Designing a nanobody against a helix and loop patch of CutA

This site on CutA, a bacterial divalent-cation tolerance protein, posed a mixed chemical problem. Acidic and basic side chains lay close together, beside loops offering prolines and exposed backbone. A binder had to accommodate both charges, cover small nonpolar surfaces and supply hydrogen-bond partners. All structures and outcomes described here were computed, and none was measured experimentally.

Target sequence: MDPLIVFCNFPDAASASTAAEAVVAAQLAACVNILPESSSVYRWEGKVVREREVPVLIKTTSDRYTALEARLRELNPAQVPEIIAVPVWSGLPAYLQWLAGSTRPVEKP

Starting nanobody: EVQLVESGGGVVQPGGSLRLSCVASRIRVDSFVIAWYRQTPGNQRDWLATIYRRGYTKYADSVKGRFTVSRDNAKNTVYLQMNSLRPEDTALYYCRDVVYDYWGQGTLVTVSS

Modelled complex:
């Protein structure tokens, strides 16, 4: 399993917070950073549009990604939410160890 | 302990309408993400619609334009308005607290001549 940073944008802070708490509690992510509101600029249906969004940075592992993506799709109001992942090229060994330990699947009773 | 109770199911002719209700206890419907699903025997539960904390809504393509999800905070209730019903809409309908994964007992909708 490899460490990942997953980028996701939410339409507001309440949606971002709800999702962050849910995915950390389910051990689908070790940590979610909820960033200040930003402006997103992109082309949609032939027009350049601007939206206000709340970006989040999600620290997880490759073995959890598919389940994390599915959960984010449920919790993000957007029809096609931005969910993209990048591998962590390097990191503090103790932090990466903590990240891996914090994303183990929840053991069933 | 959170409970969700669905109601409003029944028998209706094709082309008719029904409004389902999902009453919550121990949670505020405006503080959580509530979704509607339906299930026919032997099949998975199909997602239909979701209402989010700030009032955003999202719909499955199969019901978009016919079904509307809404919320009444004073009654702590989420609704599913179903219009232009078809025989294939016959199913057991559930509401779900998406965050904590609580489900109601279901309410049966039958669309038949």
């Amino acid at each position: 399993m490899d460490p990942l940073i997953v980028f996701c944008n939410f339409p507001d802070a309440a949606s971002a917070s709800t999702a962050a708490e849910a995915v950390v509690a389910a051990q689908l992510a070790a940590c979610v950073n909820i960033l200040p509101e930003s402006s997103s600029v992109y082309r949609w249906e032939g027009k350049v549009v601007r939206e206000r969004e709340v970006p989040v940075l999600i620290k997880t592992t490759s073995d959890r990604y598919t389940a994390l993506e599915a959960r984010l799709r449920e919790l993000n109001p957007a029809q096609v939410p931005e969910i993209i992942a990048v591998p962590v090229w390097s990191g503090l060994p103790a932090y990466l160890q903590w990240l891996a330990g914090s994303t183990r699947p929840v053991e069933k009773p | 302990e959170v409970q969700l109770v669905e109601s409003g199911g029944g028998v209706v002719q094709p082309g008719g309408s029904l409004r389902l209700s999902c009453v919550a206890s121990r949670i505020r419907v405006d503080s959580f993400v509530i979704a509607w699903y339906r299930q026919t025997p032997g099949n998975q539960r199909d997602w239909l619609a979701t209402i989010y904390r700030r009032g955003y809504t999202k719909y499955a393509d199969s019901v978009k334009g016919r079904f509307t999800v809404s919320r009444d905070n004073a009654k702590n209730t989420v609704y599913l308005q179903m219009n232009s019903l078809r025989p294939e809409d016959t199913a057991l309908y559930y509401c779900r607290d998406v965050v904590y994964d609580y489900w109601g007992q279901g309410t049966l909708v039958t669309v038949s001549s």

Numbering is sequential along each chain, not by an antibody scheme. At the start, the binder's CDR2 lay against the target's Pro11 to Ala14 and Arg73 to Gln79 stretches, while CDR3 met target Arg71 and Glu74. Every change was made in the binder, and each variant was built on and compared with the running best.

The first variant was Tyr52Trp/Arg54Lys, in CDR2. Tyr52 had rested on target Leu75, Asn76 and Pro77, hydrogen bonding to the backbone of Glu74 and Asn76, while Arg54 touched Ala14. The pair was predicted to be helpful and became the running best. Trp52 covered the same residues but bonded to the Leu75 backbone, and Lys54 formed a salt bridge with Asp12. The broader ring, the new charge pair or both may have outweighed the loss of binder Arg53's bond to Thr18 and Lys58's contact with Gln79.

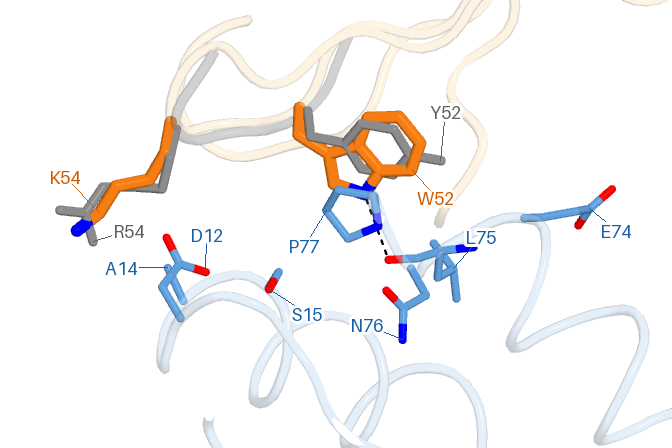
Tyr52Trp/Arg54Lys near target Asp12, Ala14 and Glu74 to Pro77, with old side chains in gray, new ones in orange and target residues in blue. Here and below, any dashes link polar atoms that lie close in one sampled model; a bond that most other predictions lack is treated as absent in the text.

Val33Ile lengthened a CDR1 side chain that only grazed target Thr18 and Leu75. It was predicted to be harmless but no improvement, and was not kept. Isoleucine made the same marginal contacts, and binder Val98 lost touch with Leu75, so the extra carbon apparently bought little.

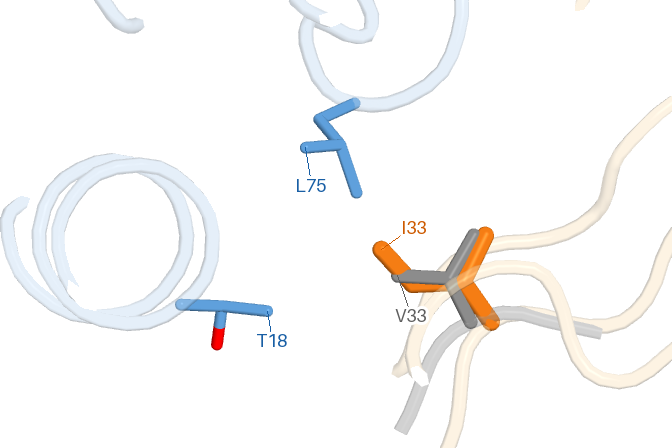
Val33Ile beside target Thr18 and Leu75.

Arg96Asn replaced a CDR3 residue that formed a salt bridge with target Glu74 while sitting near the like-charged Arg71. The prediction was that this was harmful. Asn96 had no lasting contact and the binder shifted, bringing its Val33, Tyr37 and Trp47 against the target but losing the Val99 backbone bond to Arg71 and Tyr56's packing against Asp12. The salt bridge seemed to be worth more than any repulsion it brought.

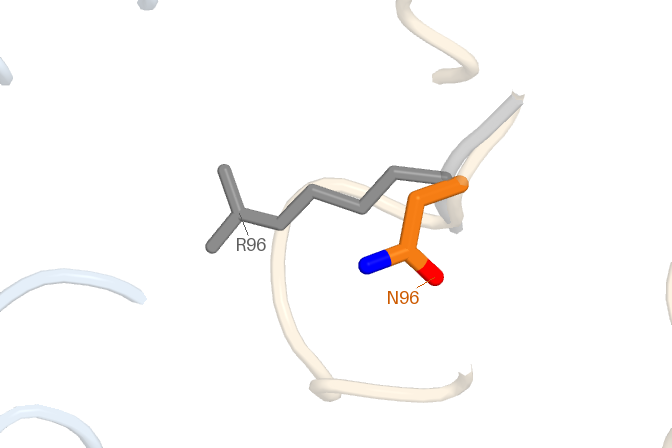
Arg96Asn, with the old binder laid onto the new pose and no target residue close enough to be drawn.

Trp52Leu put an aliphatic side chain where the indole had covered target Leu75 to Pro77 and bonded to the backbone. This was predicted to be very harmful. The binder could no longer be placed reliably, so there were no new contacts to interpret. Leucine has neither a flat ring nor a side-chain donor, and either lack could have mattered.

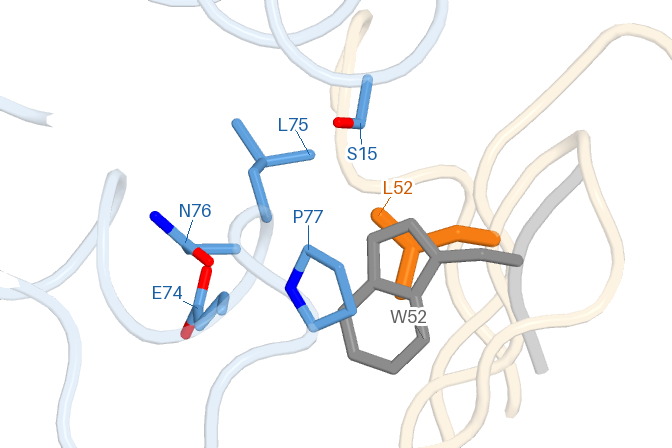
Trp52Leu near target Ser15 and Glu74 to Pro77.

Arg53Pro changed a CDR2 residue that by now only brushed target Ala14. Predicted to be helpful, it joined the running best. Pro53 made no persistent contact, so the interface did not explain the gain. Proline restricts the backbone and might have steadied the loop carrying Trp52 and Lys54.

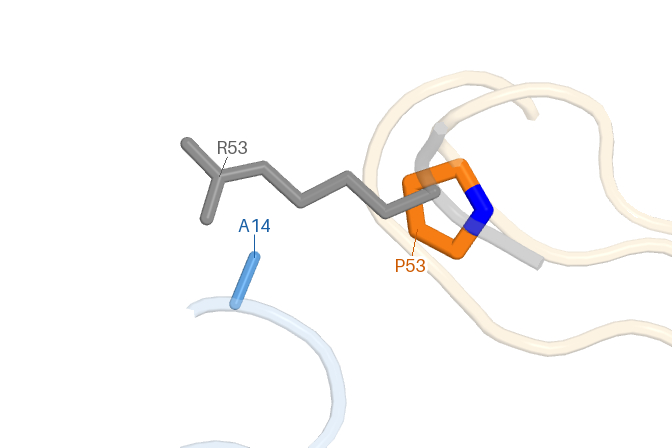
Arg53Pro beside target Ala14.

Arg96Gln/Asp101Arg moved a positive charge along CDR3. Arg96 had paired with target Glu74, whereas Asp101 had no regular partner on the target. The combination came out as harmful in the prediction. Gln96 lost contact, and Arg101 took over the Glu74 salt bridge while lying against the like-charged Arg71. A bridge from this new position apparently could not make up for what the two changes cost.

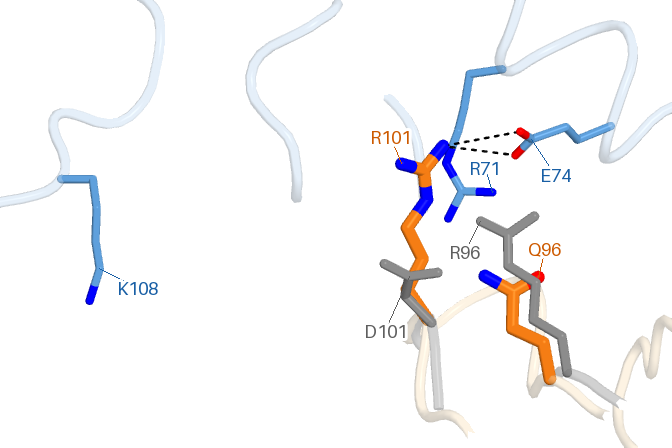
Arg96Gln/Asp101Arg near target Arg71, Glu74 and Lys108.

Tyr56Trp enlarged a CDR2 ring that lay against target Pro11, Asp12 and Pro77 and hydrogen bonded to Asp12. The change was predicted to be harmless, with no gain, and tyrosine stayed. Trp56 covered the same residues without the bond, suggesting that aromatic coverage mattered more here than the hydroxyl.

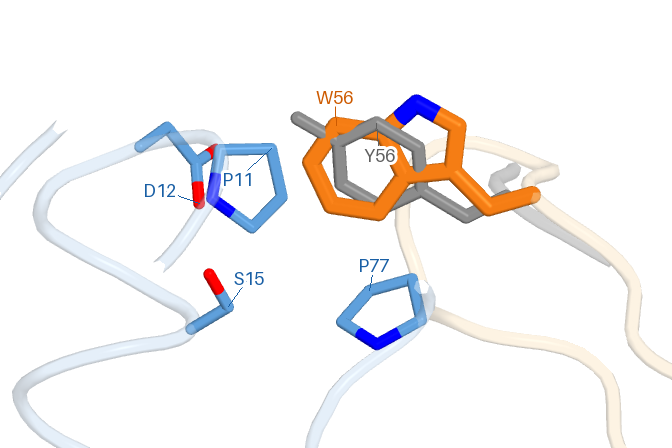
Tyr56Trp among target Pro11, Asp12, Ser15 and Pro77.

Arg96Gln was then tried alone, again removing the partner of target Glu74. It was predicted to be harmful. Gln96 found no stable contact, and with no second change involved, the lost charge pair was the likeliest cause.

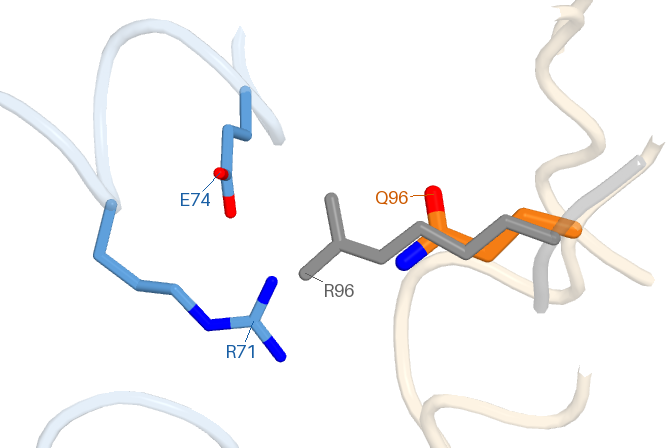
Arg96Gln near target Arg71 and Glu74.

Trp52Tyr/Lys54Arg restored the starting residues at the positions contacting target Leu75 to Pro77 and Asp12. A large harmful effect was predicted. Tyr52 returned to the backbone of Glu74 and Asn76, and Arg54 kept a salt bridge with Asp12 but no longer nestled against it. Binder Tyr56 lost its hold on Asp12, and Val98 left Leu75. A salt bridge alone therefore seemed insufficient to preserve the fit around Asp12.

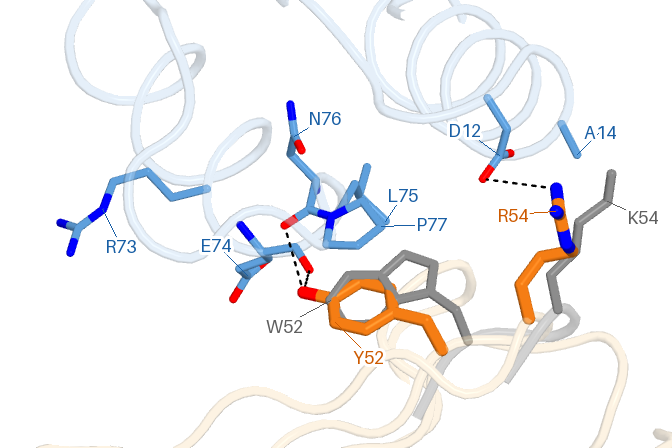
Trp52Tyr/Lys54Arg near target Asp12, Ala14 and Arg73 to Pro77.

Tyr56Leu/Arg96Thr replaced both the ring over target Pro11, Asp12 and Pro77 and the arginine paired with Glu74. Together they were predicted to be harmful. Leu56 scarcely reached Pro77, and Thr96 had no consistent contact. Binder Tyr37 gained bonds to Arg71 and Glu74, and Val33 met Thr18, but Trp52 and Val99 lost their bonds to the target backbone. Since other replacements of Arg96 had already hurt, leucine's share was uncertain.

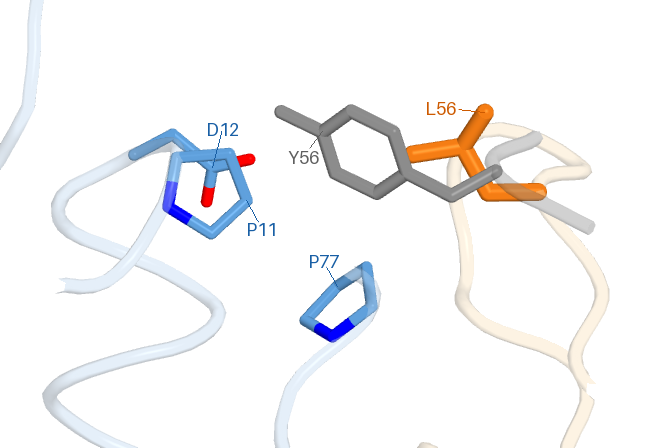
Tyr56Leu near target Pro11, Asp12 and Pro77.

Phe32Asn/Val33Ile changed neighbors in CDR1, where Phe32 had no sustained target contact and Val33 lightly touched Thr18 and Leu75. This variant was predicted to be helpful, and both changes were carried forward. Asn32 stayed off the target, Ile33 remained marginal and binder Val98 lost its Leu75 contact, none of which explained the gain. Val33Ile had been neutral earlier, hinting at Asn32 or the combination, although that comparison predated Pro53.

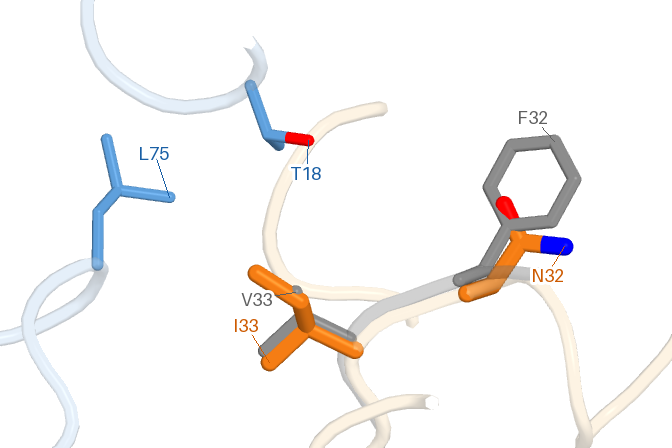
Phe32Asn/Val33Ile near target Thr18 and Leu75.

Trp52Tyr/Lys54Arg was repeated on this new background, where Trp52 still bonded to the target's Leu75 backbone and Lys54 paired with Asp12. It was again predicted to be harmful, though less severely. Tyr52 bonded to the Glu74 and Asn76 backbone, Arg54 both touched and paired with Asp12, and binder Ile33 reached Leu75. Tyr56 once more lost its bond and packing with Asp12, a possible cost shared by both attempts.

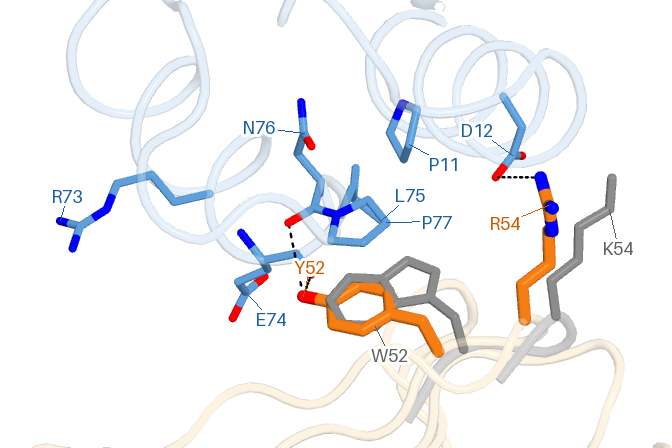
Trp52Tyr/Lys54Arg near target Pro11, Asp12 and Arg73 to Pro77.

In Ile33Val/Lys58Arg, the outgoing isoleucine had skimmed target Thr18 and Leu75. Lys58, in CDR2, had bonded to the backbone of Arg73, Asn76 and Ala78 and leaned on Pro77 and Gln79. The predicted effect was harmful. Val33 grazed only Thr18, while binder Val98 regained Leu75. Arg58 lost Ala78 and Gln79 and brought its charge near target Arg73. Lysine's compact ammonium group plausibly suited this cluster of carbonyls better, though the change was not isolated.

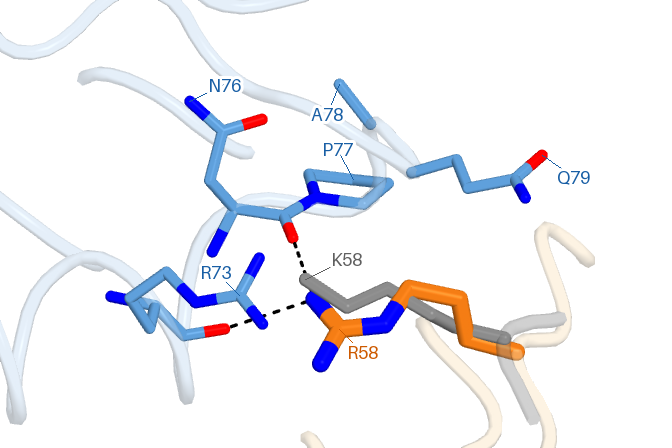
Lys58Arg near target Arg73 and Asn76 to Gln79.

Lys54Leu/Val98Ser altered the partner of target Asp12 and a CDR3 valine that rested against Glu74 and bonded through its backbone to Arg71. The pair was predicted to be strongly harmful. Leu54 still touched Asp12 but could not form a salt bridge, and Ser98 kept the backbone bond but lost the Glu74 contact. Either loss, or both, could have been responsible.

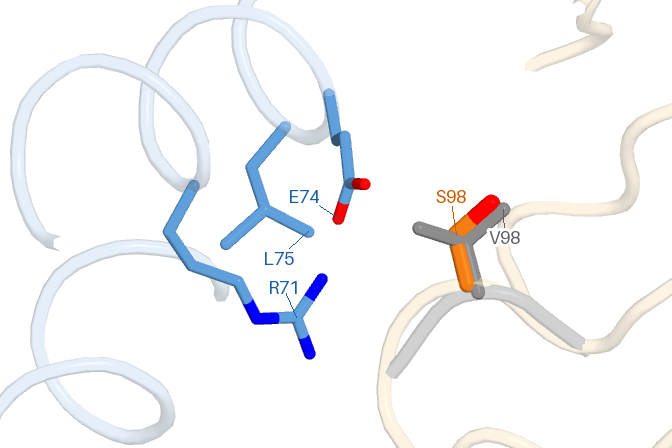
Val98Ser near target Arg71, Glu74 and Leu75.

Trp52Tyr/Thr57Leu exchanged the indole over target Leu75 to Pro77, along with a CDR2 threonine that had no regular target contact. Here the prediction was a harmful effect. Tyr52 made its usual bonds to the Glu74 and Asn76 backbone, Leu57 stayed off the target, and binder Ile33 gained Leu75. Tyr56 lost its packing against Asp12 even with Lys54 retained, which pointed toward position 52, although Leu57 could have contributed.

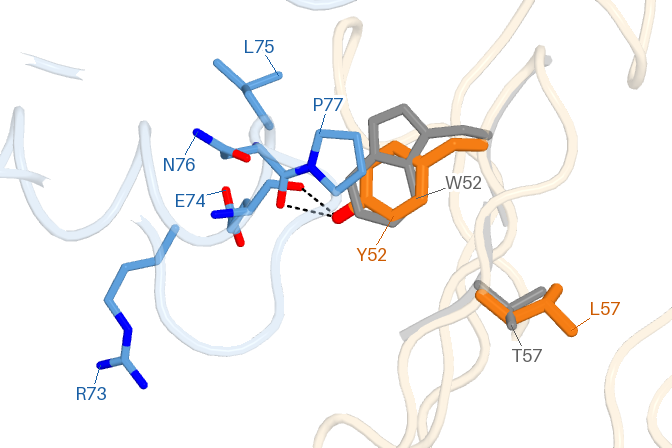
Trp52Tyr/Thr57Leu near target Arg73 to Pro77.

Trp52Tyr/Lys54Gly replaced the same indole and removed the side chain paired with target Asp12. This was predicted to be harmful too. Tyr52 and Ile33 behaved as in the previous variant, Gly54 made no lasting contact, and Tyr56 again lost its packing against Asp12. The penalty was in the same range as with lysine or arginine at 54, leaving the salt bridge's own value unclear.

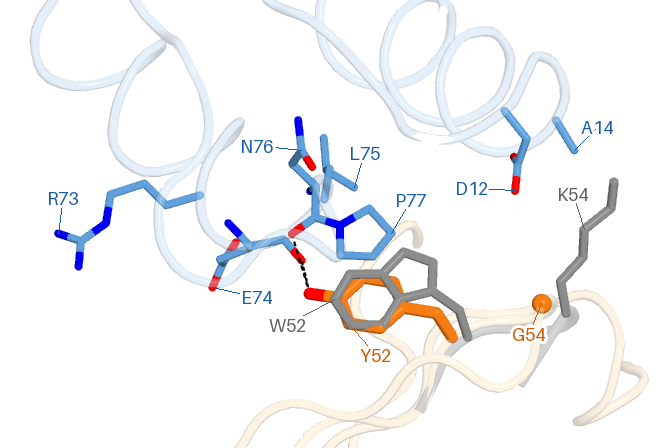
Trp52Tyr/Lys54Gly near target Asp12, Ala14 and Arg73 to Pro77.

Trp52Thr/Val98Asp replaced the ring covering target Leu75 to Pro77 and the valine beside Glu74. The changes were predicted to be severely harmful, and no dependable binding arrangement emerged. A much smaller residue at 52 and a negative charge near Glu74 were both plausible causes.

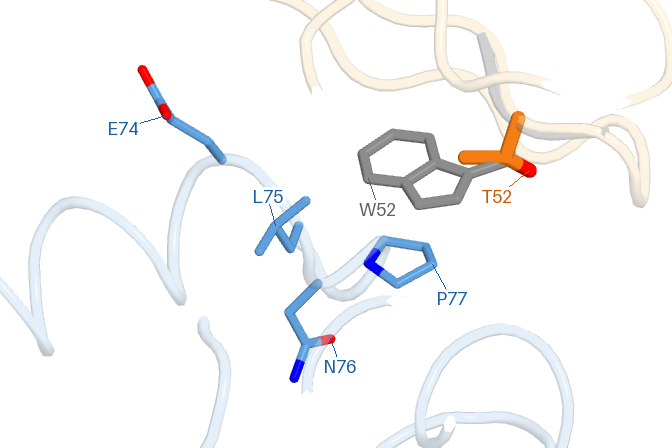
Trp52Thr, with the variant laid onto the earlier design's pose, near target Glu74 to Pro77.

Trp52Thr alone removed the indole from target Leu75 to Pro77 while leaving Val98 intact. Even so, it was predicted to be very harmful. Thr52 reached only Pro77 and made no bond to the backbone. Binder Ile33 gained Leu75, but Tyr56 lost its bond and packing with Asp12, suggesting that the large ring also helped to position its neighbors.

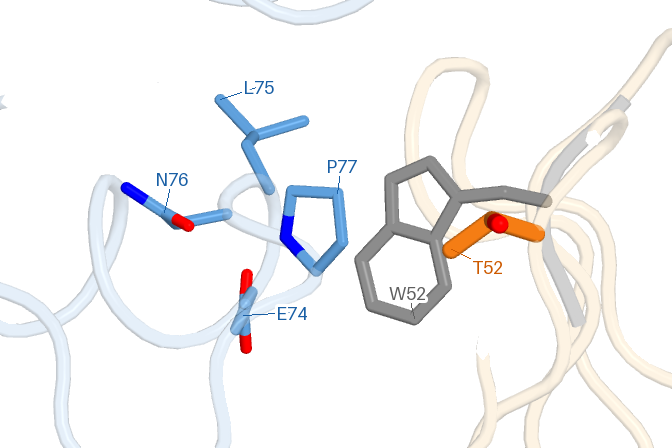
Trp52Thr near target Glu74 to Pro77.

The best design overall carried Phe32Asn/Val33Ile/Tyr52Trp/Arg53Pro/Arg54Lys. It was predicted to be far better than the starting nanobody, with a confidently modelled interface.

Final nanobody: EVQLVESGGGVVQPGGSLRLSCVASRIRVDSNIIAWYRQTPGNQRDWLATIWPKGYTKYADSVKGRFTVSRDNAKNTVYLQMNSLRPEDTALYYCRDVVYDYWGQGTLVTVSS

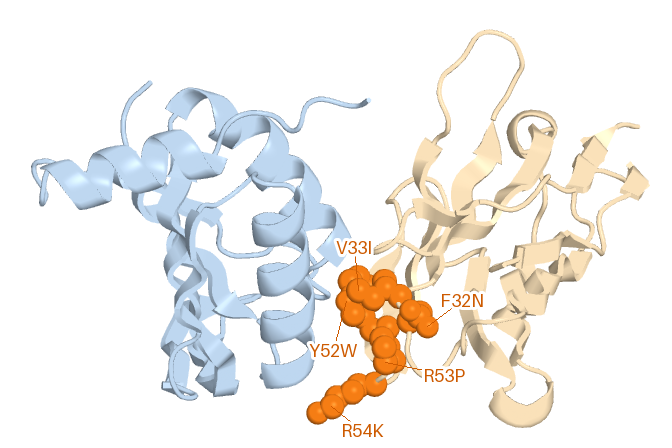
The whole final complex, with the target in pale blue, the binder in pale orange and the side chains that differ from the start as orange spheres.

For this target, the predictions favored a large aromatic residue at binder position 52, covering target Leu75 to Pro77 and donating a hydrogen bond to the backbone. Tryptophan was preferred, although tyrosine was only compared alongside other changes. Position 56 accepted tyrosine or tryptophan over target Pro11, Asp12 and Pro77. Arg96 was favored opposite target Glu74 despite the nearby Arg71. With less direct evidence, the predictions also favored Lys54 at target Asp12, Lys58 at the backbone of Arg73, Asn76 and Ala78, and Val98 against Glu74, with the binder backbone at 98 and 99 bonding to Arg71.

Pro53 and the Asn32/Ile33 pair were favored with little or no target contact, so positions bordering the interface also deserved attention. The clearest things to avoid, according to the predictions, were leucine or threonine at 52 and neutral replacements for Arg96. Variants with a small polar or acidic residue at 98 also fared poorly, though always in company with another change.